A helical minibinder against a Streptomyces RCK C-terminal domain-containing protein

Our target is an RCK C-terminal domain-containing protein from Streptomyces: MRIEVAAGDDDDLRSLHAWLRDEPDLRRTASYDLLERPPGPGEMGSAADALQLITENGWSAANFVLALVTWRQTRRREPSVTVRRGEVVVAISSGDETEIRRAIAMLEEEGDEQGQSL

We start from this 81-residue minibinder: MKKKKKKEEEEEEVLNYYLGKLKEVKKELKKAKERGDAHRVAKEGYRKFIKEQRKILPGYSPSVFFVVKLEFIKILKEVLN

A model of the two together, with the target as the first chain:
């Protein structure tokens, strides 16, 4: 499963990349890559647009969302975060319990539990 | 009946243990905020917290640790916000 995360600016995405790779339950259940764009006019070098992850066996939407929200709360500016899987987009703006549970359910609903082709 | 009640008692004890530890984390975070160091202390606290949970997780329901992680996030929002 391919997931893209957009979060704040380049510094935020690089910080998130390190955070997810350091999480014991996530670092072994997915690969993580920064999706960088070439510098545009007036830009200083390349910048990350998103973080892509490719999930493997043992990946947990609950662990992912909890780690993501925790990371967001440790950022000084609390960047807005969007998580995309195909056409499903989940926003994390407050990081409260209701939002966390909804995000997990949406990622699992679009996941393999409904993935019986129908 | 005794096994079901014993399991519920053990999970409640684990939950209470971590809720108590979270009170200590909250105090440390408030002190660190006054020093301008709260974000570093929050990261270190989280990593220690996850390492401890992994040592005992096989014996308890994942939902207990889900609740504890939610409470951790609530503390972060309260102190760092």

The site is mostly helical. On one side, the target presents Trp19 beside acidic Asp22, Glu23 and Asp25, facing the binder's second helix. The binder's third helix lies along target Leu66, Val69 and Ile100, a hydrophobic surface bordered by Asn63, Gln73, Glu97 and Arg101. All structures and outcomes here are computed predictions, and experiments might tell a different story. Mutations are always in the binder, and each design is built from, and compared with, the best so far, which we call the working design.

1. Phe66→Tyr + Lys74→Arg + Leu76→Pro + Leu80→His ranks far lower than the start. Originally, Phe66 rests against target Leu66, Arg101 and Ile104, Lys74 pairs with target Glu97, and Leu76 meets target Gln73. The variant cannot be placed reliably, so we have no new contacts to read. Proline is a natural suspect, because it interrupts a helix's backbone hydrogen bonding.

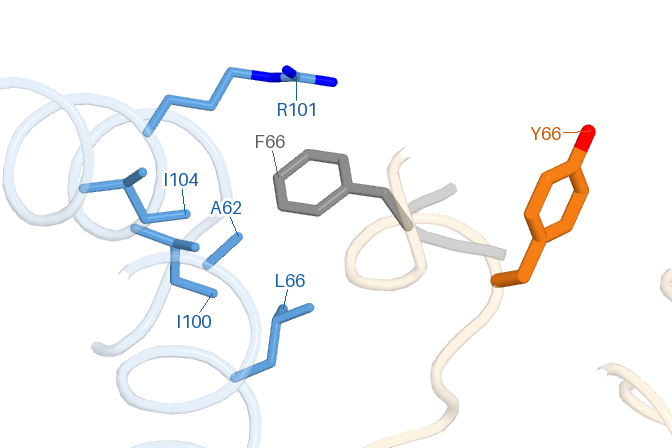
Phe66→Tyr, overlaid on the earlier pose near target Leu66, Arg101 and Ile104, with the old side chain gray, the new one orange and target residues blue. Throughout, dashed lines are the polar contacts of just the one model drawn; the text goes by what most predictions agree on, which may be fewer bonds.

2. Lys43→Asn + Lys69→Gly + Ile73→Val is predicted to impair binding severely. Each mutation shortens an interface residue: Lys43 lies against target Trp19, Lys69 hydrogen-bonds to target Asn63, and Ile73 sits among target Leu66, Val69 and Ile100. No dependable binding arrangement emerges. Reduced packing may contribute, as may glycine's tendency to loosen a helix.

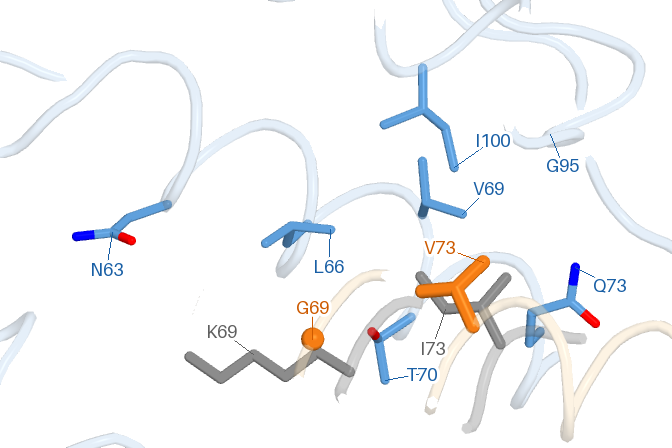
Ile73→Val and Lys69→Gly, with target Asn63, Leu66, Val69 and Ile100.

3. With His39→Tyr + Arg54→His + Phe66→Asn + Lys77→Glu, predicted affinity falls sharply. The design gives up the arginine that pairs with target Asp25, makes a hydrophobic contact residue polar, and replaces the lysine that donates a hydrogen bond to the backbone of target Ser94. Glutamate cannot ordinarily donate that bond. With the binder's position now uncertain, we cannot say which change matters most.

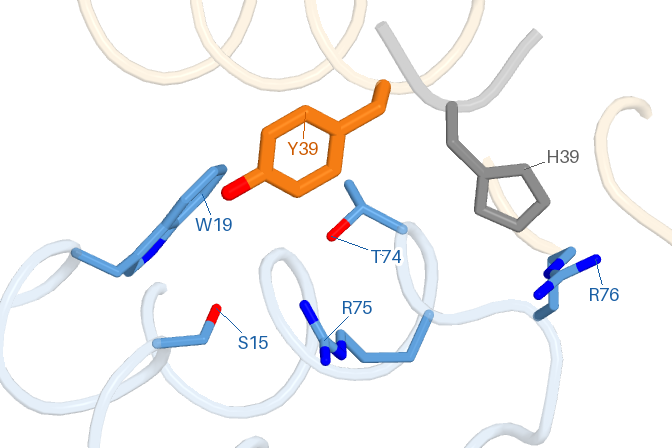
His39→Tyr, with target Trp19, Thr74, Arg75 and Arg76.

4. Lys74→Gln + Lys77→Leu + Leu80→Tyr is predicted to be very damaging. Glutamine lacks the charge for the salt bridge to target Glu97, and leucine's side chain cannot hydrogen-bond to target Ser94. Tyrosine adds bulk where Leu80 only grazes the target. Again there is no trustworthy placement, perhaps because these lysines help align the third helix.

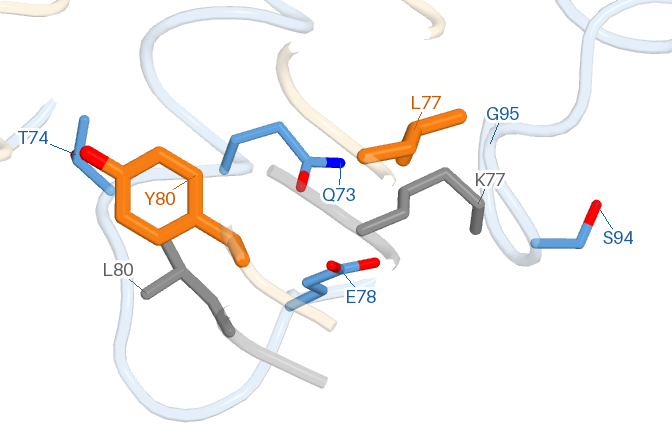
Lys77→Leu and Leu80→Tyr, with target Gln73, Thr74, Ser94 and Gly95.

5. Ala42→Gly + Ile73→Phe + Leu80→Ala ranks lower, so we stay with the start. Phe73 keeps target Val69 and Ile100 but trades Leu66 for Gln73 and Gly95, while binder Leu70 loses target Ile100. The ring may be displacing its neighbour. Gly42 also gives up a faint contact with target Thr74 and could weaken the second helix.

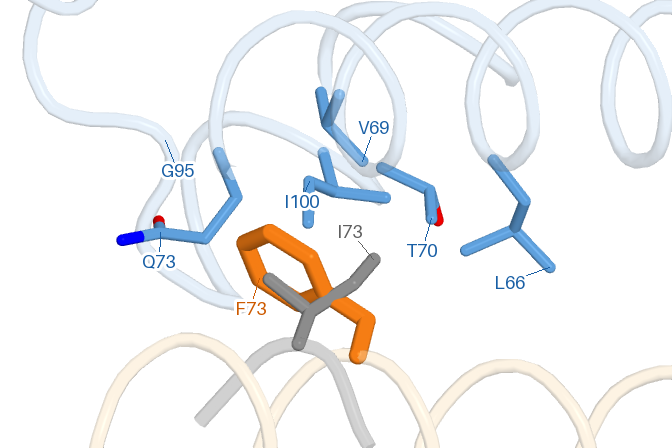
Ile73→Phe, with target Leu66, Val69, Gln73, Gly95 and Ile100.

6. Lys43→Arg + Tyr60→Arg + Phe66→Ile + Lys69→Asn is predicted to improve binding, and becomes the working design. Arg43 keeps target Trp19 and adds Thr74; its flat, charged end is chemically well suited to an aromatic neighbour. Ile66 stays on target Leu66 but leaves Arg101 and Ile104 for Ala62. Asn69 loses the hydrogen bond to target Asn63, while binder Phe65 settles onto target Asn63 and Leu66. The smaller residues may let the helix seat differently, although some packing is lost elsewhere, including that of binder Ile50 on target Pro24. Loop position 60 makes no lasting contact either way, and no single mutation can take the credit.

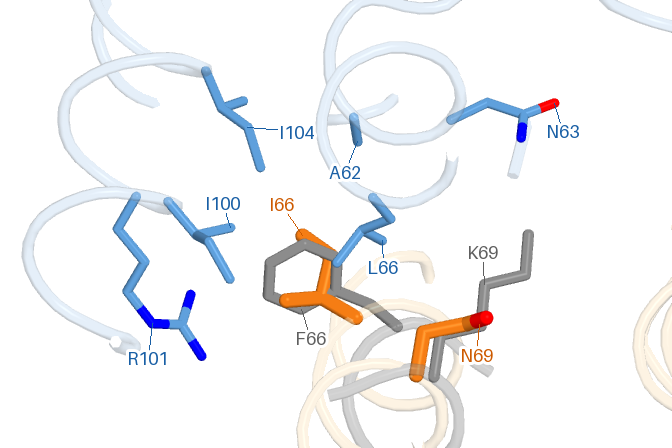
Phe66→Ile and Lys69→Asn, with target Ala62, Asn63, Leu66 and Ile104.

7. Arg47→Tyr + Arg60→Ile + Ile73→Tyr + Leu80→Gln ranks far below the new working design. Tyr47 cannot reproduce arginine's salt bridge to target Asp22, and Tyr73 brings a large, polar-tipped ring where isoleucine fits against target Val69 and Thr70. The complex is too uncertain to inspect, but both designs with a ring at position 73 fare poorly, suggesting limited room.

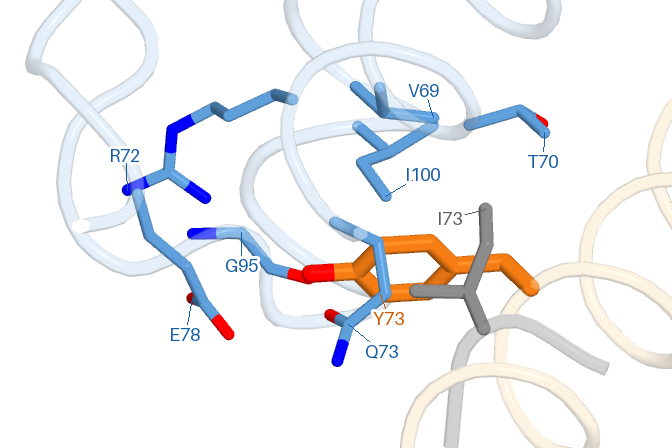
Ile73→Tyr, with target Val69, Thr70, Gln73 and Ile100.

8. Tyr46→Phe + Ile50→Arg + Leu70→Ile is predicted to be tolerated, ranking about level, and is not carried forward. Phe46 loses the hydrogen bond to target Glu23 but holds Trp19 and Thr70 and adds Ala67. Arg50 stays against target Glu23 and hydrogen-bonds to Asn63, while Ile70 lets go of target Leu66. Either the tyrosine hydroxyl is dispensable, or gains and losses cancel.

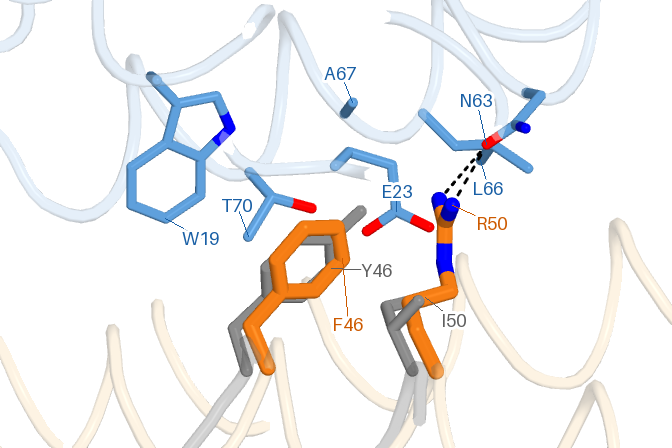
Tyr46→Phe and Ile50→Arg, with target Trp19, Glu23, Asn63 and Thr70.

9. For Gly36→Ser + His39→Arg + Pro62→Ser, predicted affinity falls. His39 touches target Thr74 and Arg76; arginine keeps only Arg76, bringing like charges together. Positions 36 and 62 have no stable target contact before or after. Repulsion is a tempting explanation, but replacing a loop glycine and a proline could equally alter the binder's backbone.

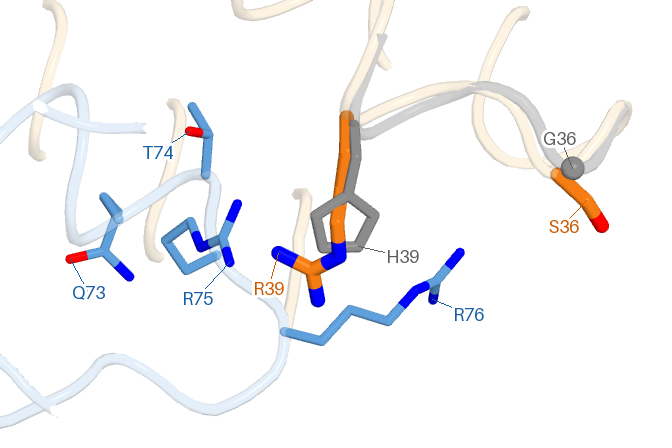
His39→Arg and Gly36→Ser, with target Thr74, Arg75 and Arg76.

10. With Tyr46→Trp + Arg54→Gly + Leu70→Met, the modelled interface deteriorates greatly. Trp46 adds target Leu66 and Ala67 but loses the hydrogen bond to Glu23, and Met70 leaves target Leu66. Gly54 abandons target Pro24 and Asp25, and binder Arg47 loses its salt bridge to target Asp22. Broader aromatic packing apparently cannot make up for the lost charge pairing.

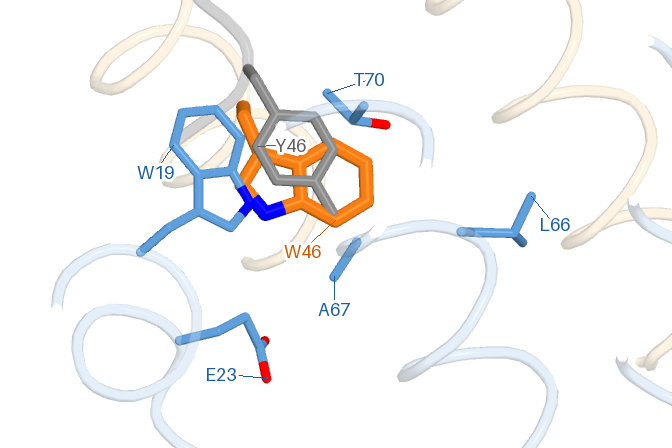
Tyr46→Trp, with target Trp19, Glu23, Leu66, Ala67 and Thr70.

11. Arg54→Glu + Arg60→Leu + Ile66→Ser is predicted to impair binding greatly. Glu54 is rid of arginine's close approach to target Arg28, but it sets a negative charge beside target Asp25, the former salt-bridge partner. Small, polar Ser66 hardly reaches target Leu66, and binder Phe65 loses that residue too. Both helices appear to suffer, one through charge and the other through packing.

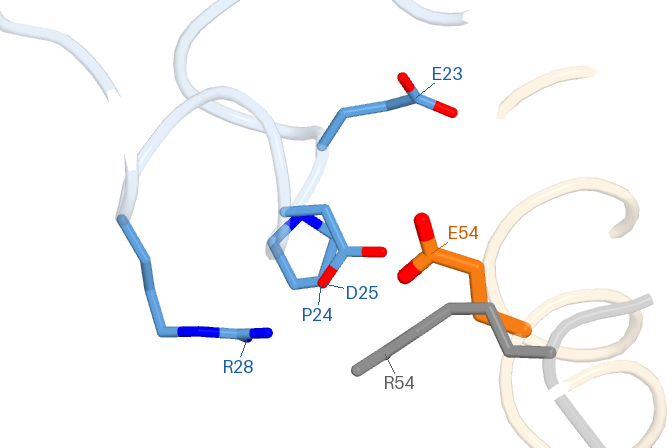
Arg54→Glu, with target Glu23, Pro24, Asp25 and Arg28.

12. Arg43→His + Phe65→Leu + Phe72→Trp ranks much lower. His43 hydrogen-bonds to target Trp19 but no longer reaches Thr74. Leu65 merely brushes target Asn63 and Leu66, as Trp72 does target Thr70, where the phenylalanines make fuller contact. The polar links to target Asp22 and Glu23 also disappear. Despite new packing elsewhere, the replacements seem to fit this surface less well.

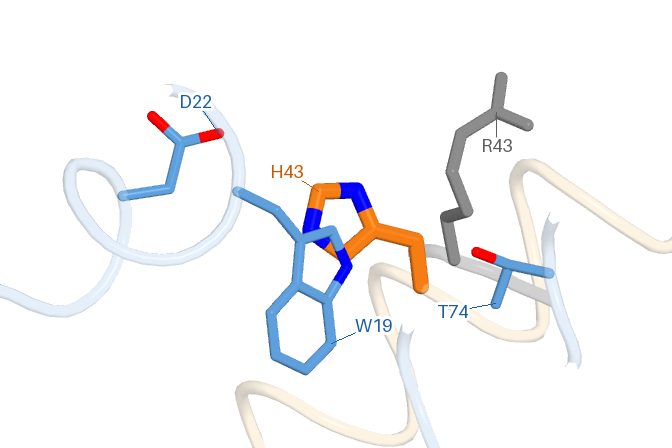
Arg43→His, with target Trp19, Asp22 and Thr74.

13. His39→Glu + Tyr46→His + Pro62→Trp + Leu76→Gln is predicted to be strongly damaging. Yet Glu39 gains a salt bridge to target Arg75 and a hydrogen bond to Ser15, and Gln76 bonds to the backbone of target Thr70. Trp62 scarcely meets the target. His46, meanwhile, keeps target Thr70 but loses Trp19 and Glu23. New polar bonds, which compete with water, may be poor compensation for central packing.

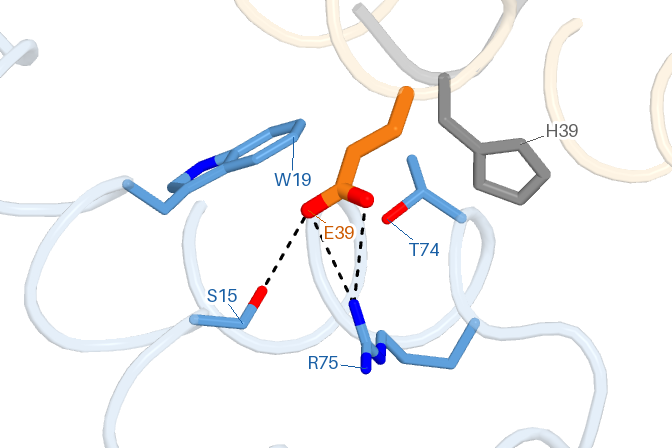
His39→Glu, with the old binder overlaid on the new pose, near target Ser15, Thr74 and Arg75.

14. Under Tyr46→His + Arg54→Phe + Phe65→Asn, predicted affinity falls steeply. This time His46 retains target Trp19, so losing that contact cannot explain both His46 designs. Phe54 exchanges the salt bridge with target Asp25 for packing around Leu26 and Trp59, and binder Ile50 shifts toward the same patch. Asn65 only skims target Asn63 and Leu66. The new hydrophobic contacts apparently do not cover these losses.

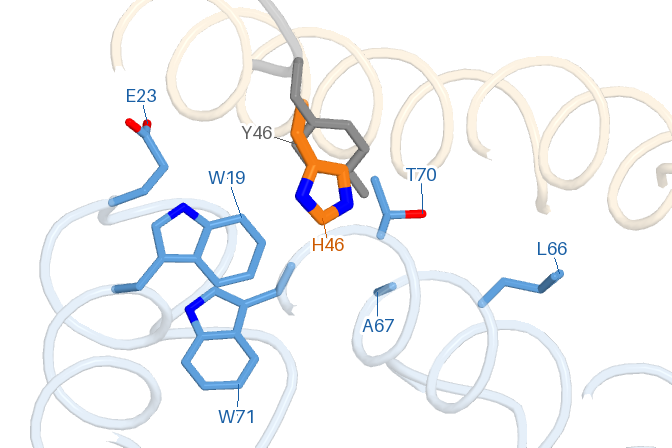
Tyr46→His, with target Trp19, Glu23, Ala67 and Thr70.

15. With His39→Arg + Arg47→Lys + Ser63→Glu, the modelled interface improves, and this becomes the working design. Where Ser63 has no regular partner, Glu63 forms a salt bridge with target Arg101. Lys47 leaves target Trp19 but preserves the bridge to Asp22. Arg39 sits against target Arg76, just as in the lower-ranking design 9. That makes the new charge pair the likeliest source of the gain, though it is not tested alone.

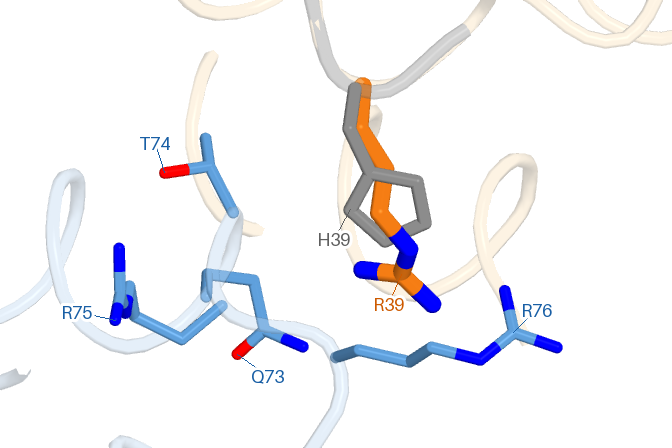
His39→Arg, with target Gln73, Thr74, Arg75 and Arg76.

16. Gly36→Ser + Glu44→Lys + Gln53→Met ranks lower. None of these positions consistently touches the target, before or after, so their own contacts offer no explanation. Elsewhere, binder Ile50 loses target Glu23 and binder Phe72 loses target Thr70. Ser36 also appears in design 9, hinting that this loop prefers glycine's flexibility.

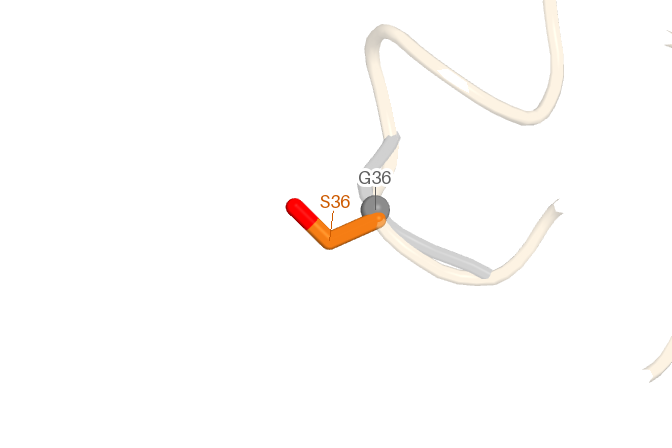
Gly36→Ser, with no target residue near enough to be drawn.

17. Lys47→Arg + Ile66→Val + Leu80→Lys is predicted to impair binding. Lys80 turns a marginal contact into a salt bridge with target Glu78 and hydrogen bonds to the backbone of target Gln73 and Arg75. Arg47 still pairs with target Asp22. However, the shorter Val66 only grazes target Ala62 and Leu66, and binder Ile73 loses target Thr70. Looser central packing may outweigh the gains at the helix's end.

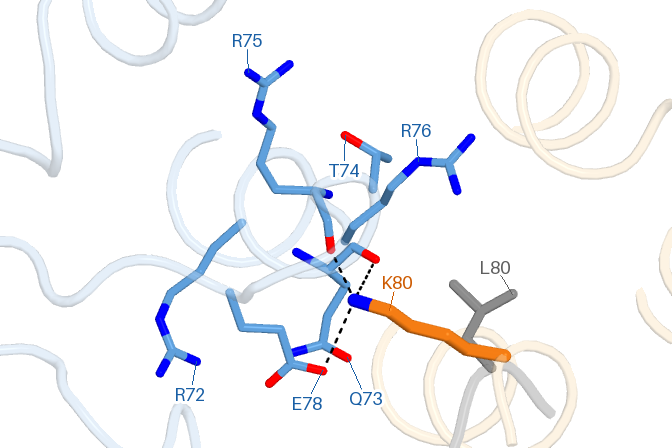
Leu80→Lys, with target Gln73, Arg75 and Glu78.

The best overall is design 15, which ranks far higher than the start and has a confidently predicted interface. It carries His39→Arg + Lys43→Arg + Arg47→Lys + Tyr60→Arg + Ser63→Glu + Phe66→Ile + Lys69→Asn.

Here is its sequence: MKKKKKKEEEEEEVLNYYLGKLKEVKKELKKAKERGDARRVAREGYKKFIKEQRKILPGRSPEVFIVVNLEFIKILKEVLN

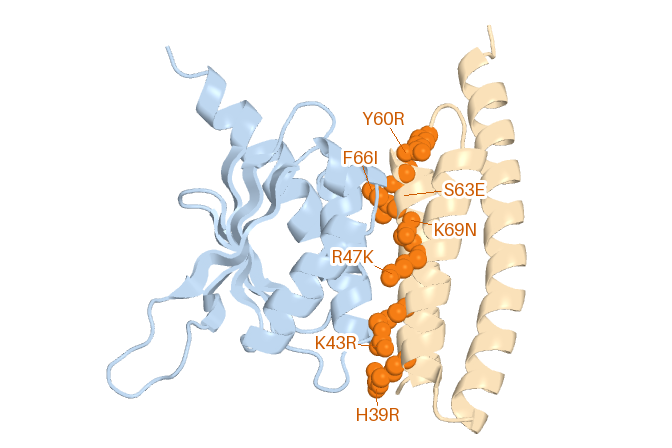
The whole final complex, with the target pale blue, the binder pale orange and side chains that differ from the start as orange spheres.

So what does this target want? Because the mutations come in groups, each preference is an inference. On the binder's second helix, the predictions favor arginine at 43 and tyrosine, or perhaps phenylalanine, at 46, both against target Trp19. They also favor positive charges facing the acidic stretch: lysine or arginine at 47 for target Asp22, and arginine at 54 for target Asp25.

On the third helix, they favor close hydrophobic packing around target Leu66, Val69, Thr70 and Ile100, supplied by phenylalanine at 65 and 72, isoleucine at 66 and 73, and leucine or isoleucine at 70. Binder Asn69 also rests on target Leu66, and binder Leu76 covers target Gln73. Polar anchors flank this strip: glutamate at 63 for target Arg101, and lysine at 77 for the backbone of target Ser94 and Gly95.

The predictions disfavor designs that remove or reverse the charge at 54, put histidine or tryptophan at 46, place a ring at 73, shrink Phe65 or Ile66, or introduce glycine or proline into the contacting helices. Above all, they favor adding polar contacts at the rim only when the central packing stays intact.